The target was human eIF5-mimic protein 2 (W2 domain).

Target sequence: NQQTIGARKELQKELQEQMSRGDPFKDIILYVKEEMKKNNIPEPVVIGIVWSSVMSTVEWNKKEELVAEQAIKHLKQYSPLLAAFTTQGQSELTLLLKIQEYCYDNIHFMKAFQKIVVLFYKAEVLSEEPILKWYKDAHVAKGKSVFLEQMKKFVEWLKNAEEESESE

Starting binder sequence: RRRRDRRGGRRFRLDYVEDENGQWYIAIVFEGDGEENAEITEENSSFFPIESEEQLEFYKELAERQ

All structures and binding effects described here were predicted by computation, and none was measured.

## Phe30→Tyr

Phe30, in the binder's second strand, packed against target Lys153, Phe154 and Trp157. Changing it to tyrosine was predicted to weaken binding greatly, and the starting design remained the parent. The mutant could not be placed reliably on the target, so its contacts were unknown. The added hydroxyl may have been hard to accommodate against this largely nonpolar patch.

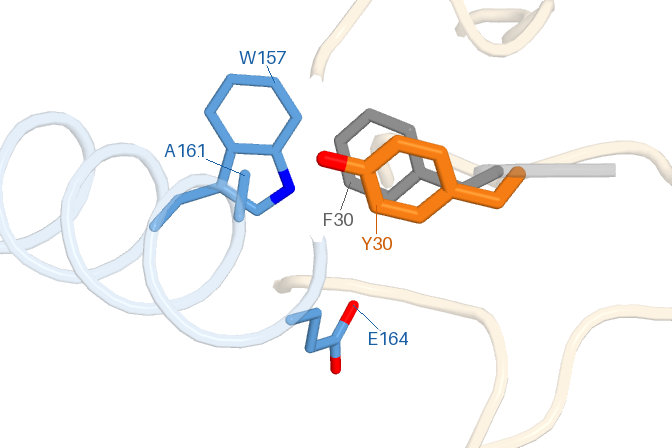
Phe30→Tyr with the parent overlaid on the mutant pose, showing the old side chain in gray, the new one in orange and target Trp157, Ala161 and Glu164 in blue. Throughout, dashed lines are the polar contacts of just the one model drawn; the discussion ignores those that don't recur across predictions.

## Phe30→Gln

The same ring, lying against target Lys153, Phe154 and Trp157, was changed to glutamine. This mutant was expected to be a much weaker binder than the parent and was set aside. No dependable binding mode emerged. Together with the tyrosine result, this suggested that the site preferred a wholly nonpolar side chain.

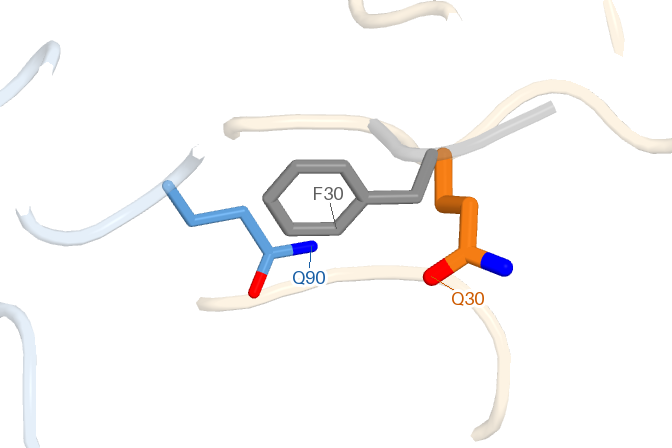
Phe30→Gln with target Gln90, the parent superimposed on the mutant pose.

## Ser46→Ile

Binder Ser46, in the third strand, formed a hydrogen bond with target Gln114. Isoleucine here was predicted to weaken binding sharply and was not kept. The mutant's placement was uncertain, but a bulky, β-branched side chain unable to form hydrogen bonds plausibly suited this polar contact poorly.

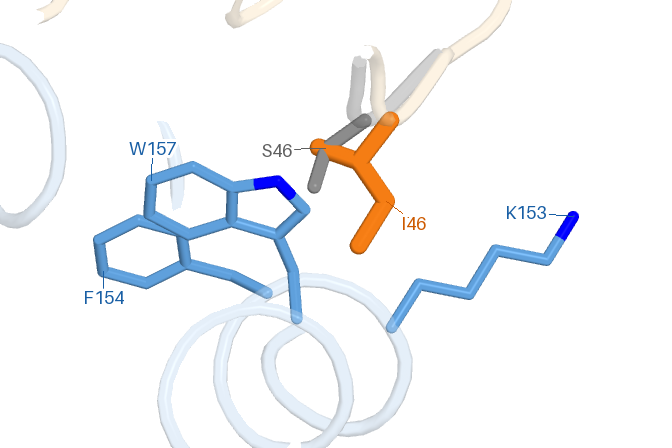
Ser46→Ile with target Lys153, Phe154 and Trp157, the parent overlaid on the mutant pose.

## Asp33→Lys

Asp33, in a binder loop, lay near the like-charged target Glu164. Reversing its charge with lysine left predicted binding about the same, and the parent was retained. Lys33 rested against target Glu168 in a shifted pose. Binder Arg1 and Arg3 gained salt bridges to target Glu164, while the links from binder Ser45 to target Lys153 and from binder Glu54 to target Lys63 were lost. These gains and losses may have cancelled out.

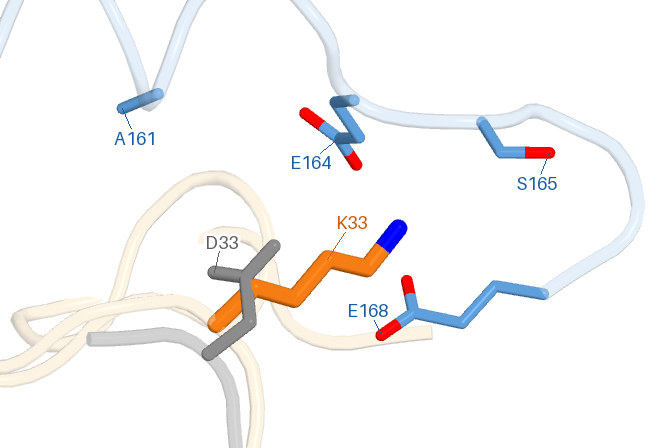
Asp33→Lys with target Ala161, Glu164, Ser165 and Glu168.

## Arg10→Glu

Binder Arg10, a loop residue lying against target Trp157 and Ala161, was changed to glutamate. Far weaker binding was predicted, and the change was dropped. No trustworthy pose was obtained. This parent's interface may have been too marginal to absorb a shorter, negative side chain near an acidic stretch of the target.

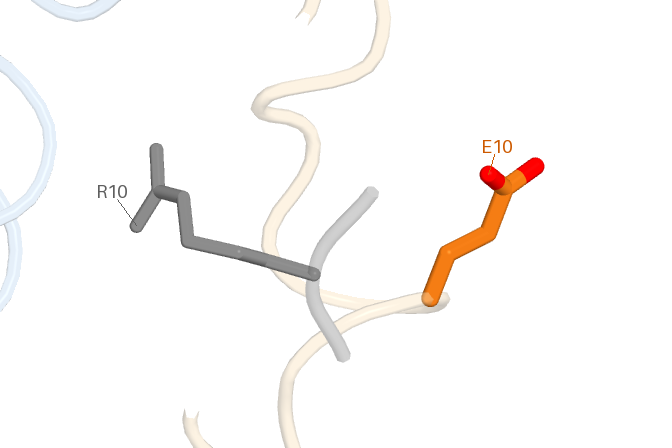
Arg10→Glu, with the parent overlaid on the mutant pose and no target residue near enough to draw.

## Asp33→Glu

Binder Asp33, close to target Glu164, was lengthened to glutamate. The mutant was expected to bind about as well as the parent, which stayed in place. Glu33 still sat near Glu164, so any repulsion presumably persisted. Since neither charge made a clear difference, position 33 appeared to contribute little.

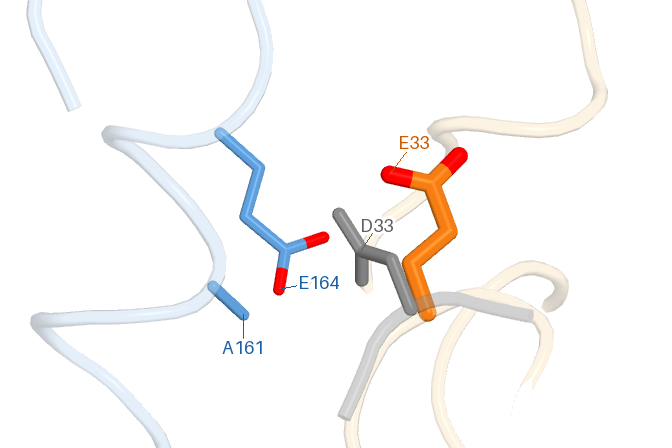
Asp33→Glu with target Ala161 and Glu164.

## Ile26→Phe

Ile26, in the binder's second strand, only grazed target Lys115. The change to phenylalanine was predicted to strengthen binding greatly, and this mutant became the parent. Phe26 packed against Lys115, probably because the larger ring could reach the nonpolar stem of the lysine. The pose also shifted, with binder Arg7 gaining a salt bridge to target Glu168, and binder Gln55 trading its hydrogen bond to target Glu69 for one to the backbone of Glu65. The benefit may therefore have extended beyond the ring's own contact.

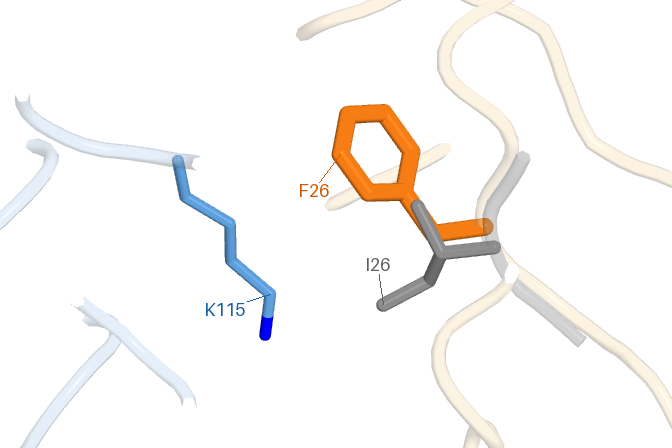
Ile26→Phe with target Lys115.

## Arg65→Asn

Arg65, at the end of the binder's helix, made only glancing contact with target Lys76. With asparagine there, the mutant was expected to be a stronger binder, and the change was carried forward alongside Phe26. Asn65 hardly touched Lys76 either, and binder Gln66 lost a hydrogen bond to target Lys122, so the contacts did not explain the gain. Removal of a positive charge near the lysine was one possible cause.

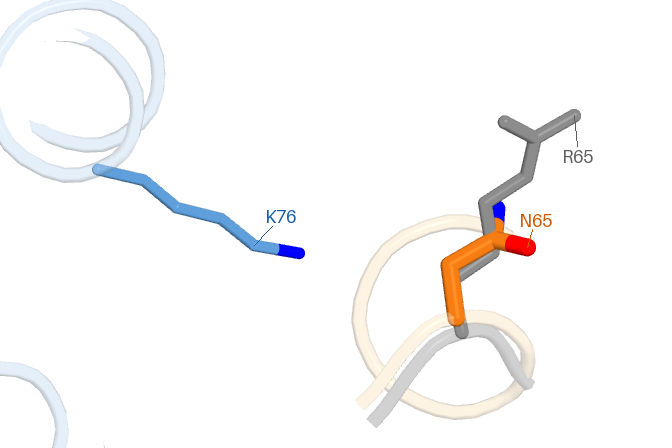
Arg65→Asn with target Lys76.

## Ser46→Asn

Binder Ser46, the hydrogen-bond partner of target Gln114, was changed to asparagine. No appreciable effect on binding was predicted, and serine was retained. Asn46 kept the bond to Gln114, added one to the backbone of target Gln150 and leaned on target Lys153, while binder Phe48 lost its packing against Gln114. The contrast with isoleucine suggested that this position accepted compact side chains able to preserve the hydrogen bond.

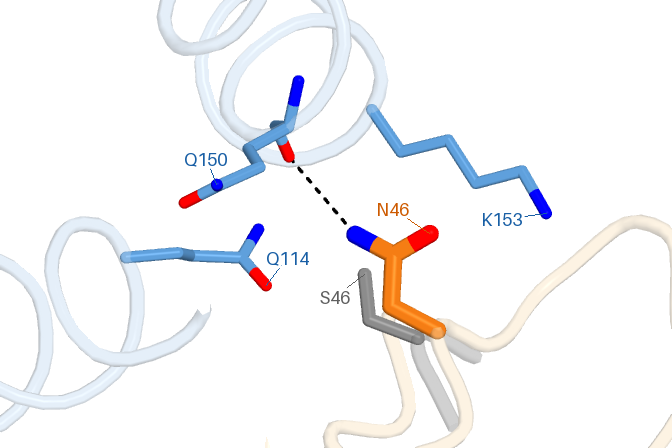
Ser46→Asn with target Gln114, Gln150 and Lys153.

## Glu43→Asp

Glu43, in a binder loop, just brushed target Lys153. Shortening it to aspartate was predicted to leave binding essentially unchanged, and the parent was kept. Asp43 was equally peripheral and carried the same charge, which probably accounted for the lack of effect.

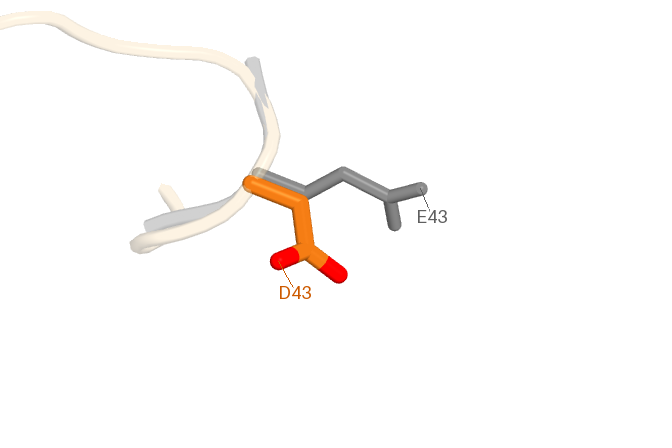
Glu43→Asp, with no target residue near enough to draw.

## Arg10→Glu in the Phe26/Asn65 parent

In this parent, Arg10 lay against target Trp157 and Ala161 and also formed a salt bridge with target Glu164. The glutamate mutant was expected to be neither stronger nor weaker as a binder and was not adopted. Glu10 packed against all three residues and hydrogen-bonded to the Ala161 backbone, although its charge now matched that of Glu164. The changes acquired since the start may have anchored the binder well enough to tolerate what had earlier been costly.

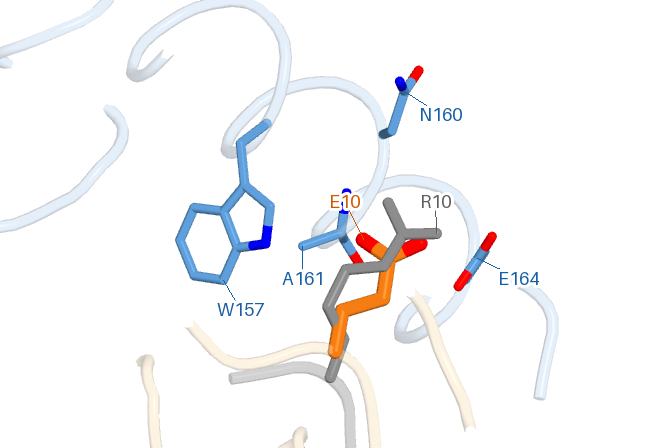
Arg10→Glu with target Trp157, Asn160, Ala161 and Glu164.

## Phe12→Leu

Phe12, in the binder's first strand, sat among target Val118, Tyr121, Lys122, Phe154 and Trp157. Leucine at this position was predicted to strengthen binding, and the mutant became the parent. Leu12 kept all of those partners, and its backbone gained a hydrogen bond to Lys122. Binder Leu14 also came to rest against Lys122, and binder Arg10 hydrogen-bonded to the Trp157 backbone. The smaller side chain may have let the strand settle closer while still filling the hydrophobic site.

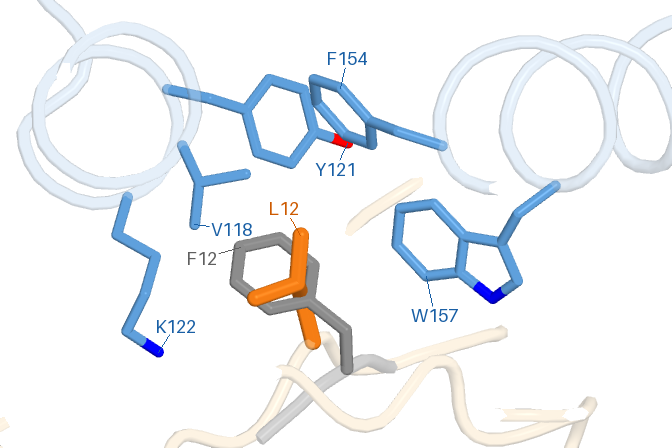
Phe12→Leu with target Val118, Tyr121, Lys122, Phe154 and Trp157.

## Tyr59→Ala

Tyr59, on the binder's helix, both packed against and hydrogen-bonded to target Glu69 and Lys115. Truncation to alanine was expected to give a weaker binder, so tyrosine stayed. Ala59 made no persistent contact with the target, and the salt bridge from binder Glu54 to target Lys63 disappeared. Losing the ring and its hydroxyl together probably loosened the helix's hold.

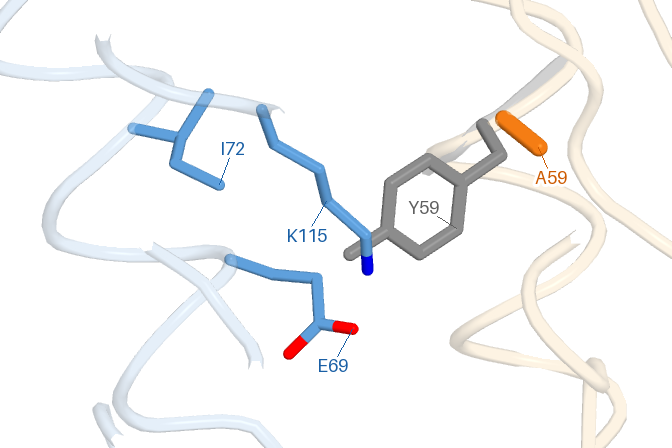
Tyr59→Ala with target Glu69, Ile72 and Lys115.

## Arg10→Gln

Binder Arg10 now contacted target Trp157, Asn160 and Ala161, with a hydrogen bond to the Trp157 backbone. With glutamine in its place, predicted binding was about level with the parent's, and arginine was retained. Gln10 touched only Ala161, while binder Arg3 replaced Arg4 in a salt bridge to target Glu128. The contacts of Arg10 thus seemed dispensable in this parent.

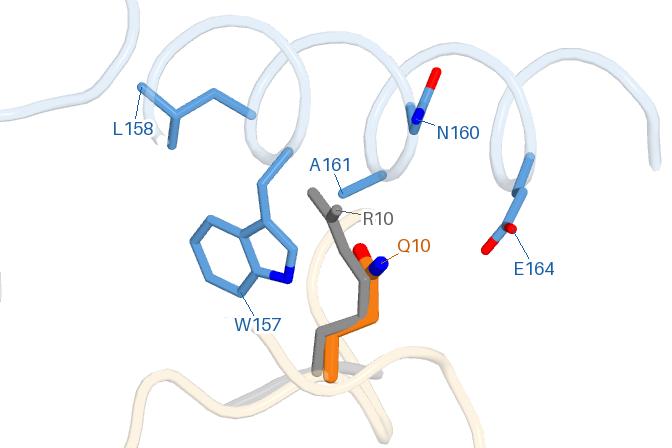
Arg10→Gln with target Trp157, Leu158, Asn160, Ala161 and Glu164.

## Final design and target preferences

The best design combined Ile26→Phe, Arg65→Asn and Phe12→Leu, and was expected to be a far stronger binder than the starting design, with a confidently modelled interface.

Final binder sequence: RRRRDRRGGRRLRLDYVEDENGQWYFAIVFEGDGEENAEITEENSSFFPIESEEQLEFYKELAENQ

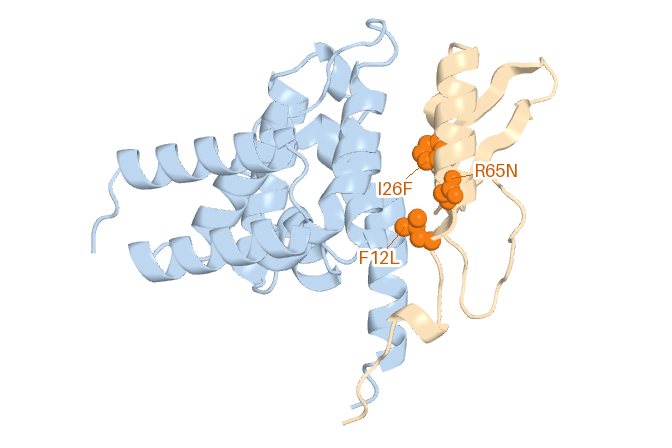
The final complex, with the target in pale blue, the binder in pale orange and the side chains that differ from the start as orange spheres.

The predictions favored an interface carried by well-fitted nonpolar side chains on the binder's strands: leucine at position 12 against target Val118, Tyr121, Lys122, Phe154 and Trp157, phenylalanine at 26 against target Lys115, and phenylalanine at 30 against target Lys153, Phe154 and Trp157. Fit appeared to matter more than bulk, since the larger residue was preferred at 26 and the smaller at 12.

Around this core, they favored tyrosine at binder position 59, spanning target Glu69 and Lys115, a compact hydrogen-bonding residue at 46 facing target Gln114, and asparagine over arginine at 65 near target Lys76. Binder loop positions 33 and 43 were indifferent to the changes tried, whereas position 10 tolerated glutamate only in an improved parent. The predictions argued against polar groups at position 30, a branched hydrophobic residue at 46 and truncation of Tyr59.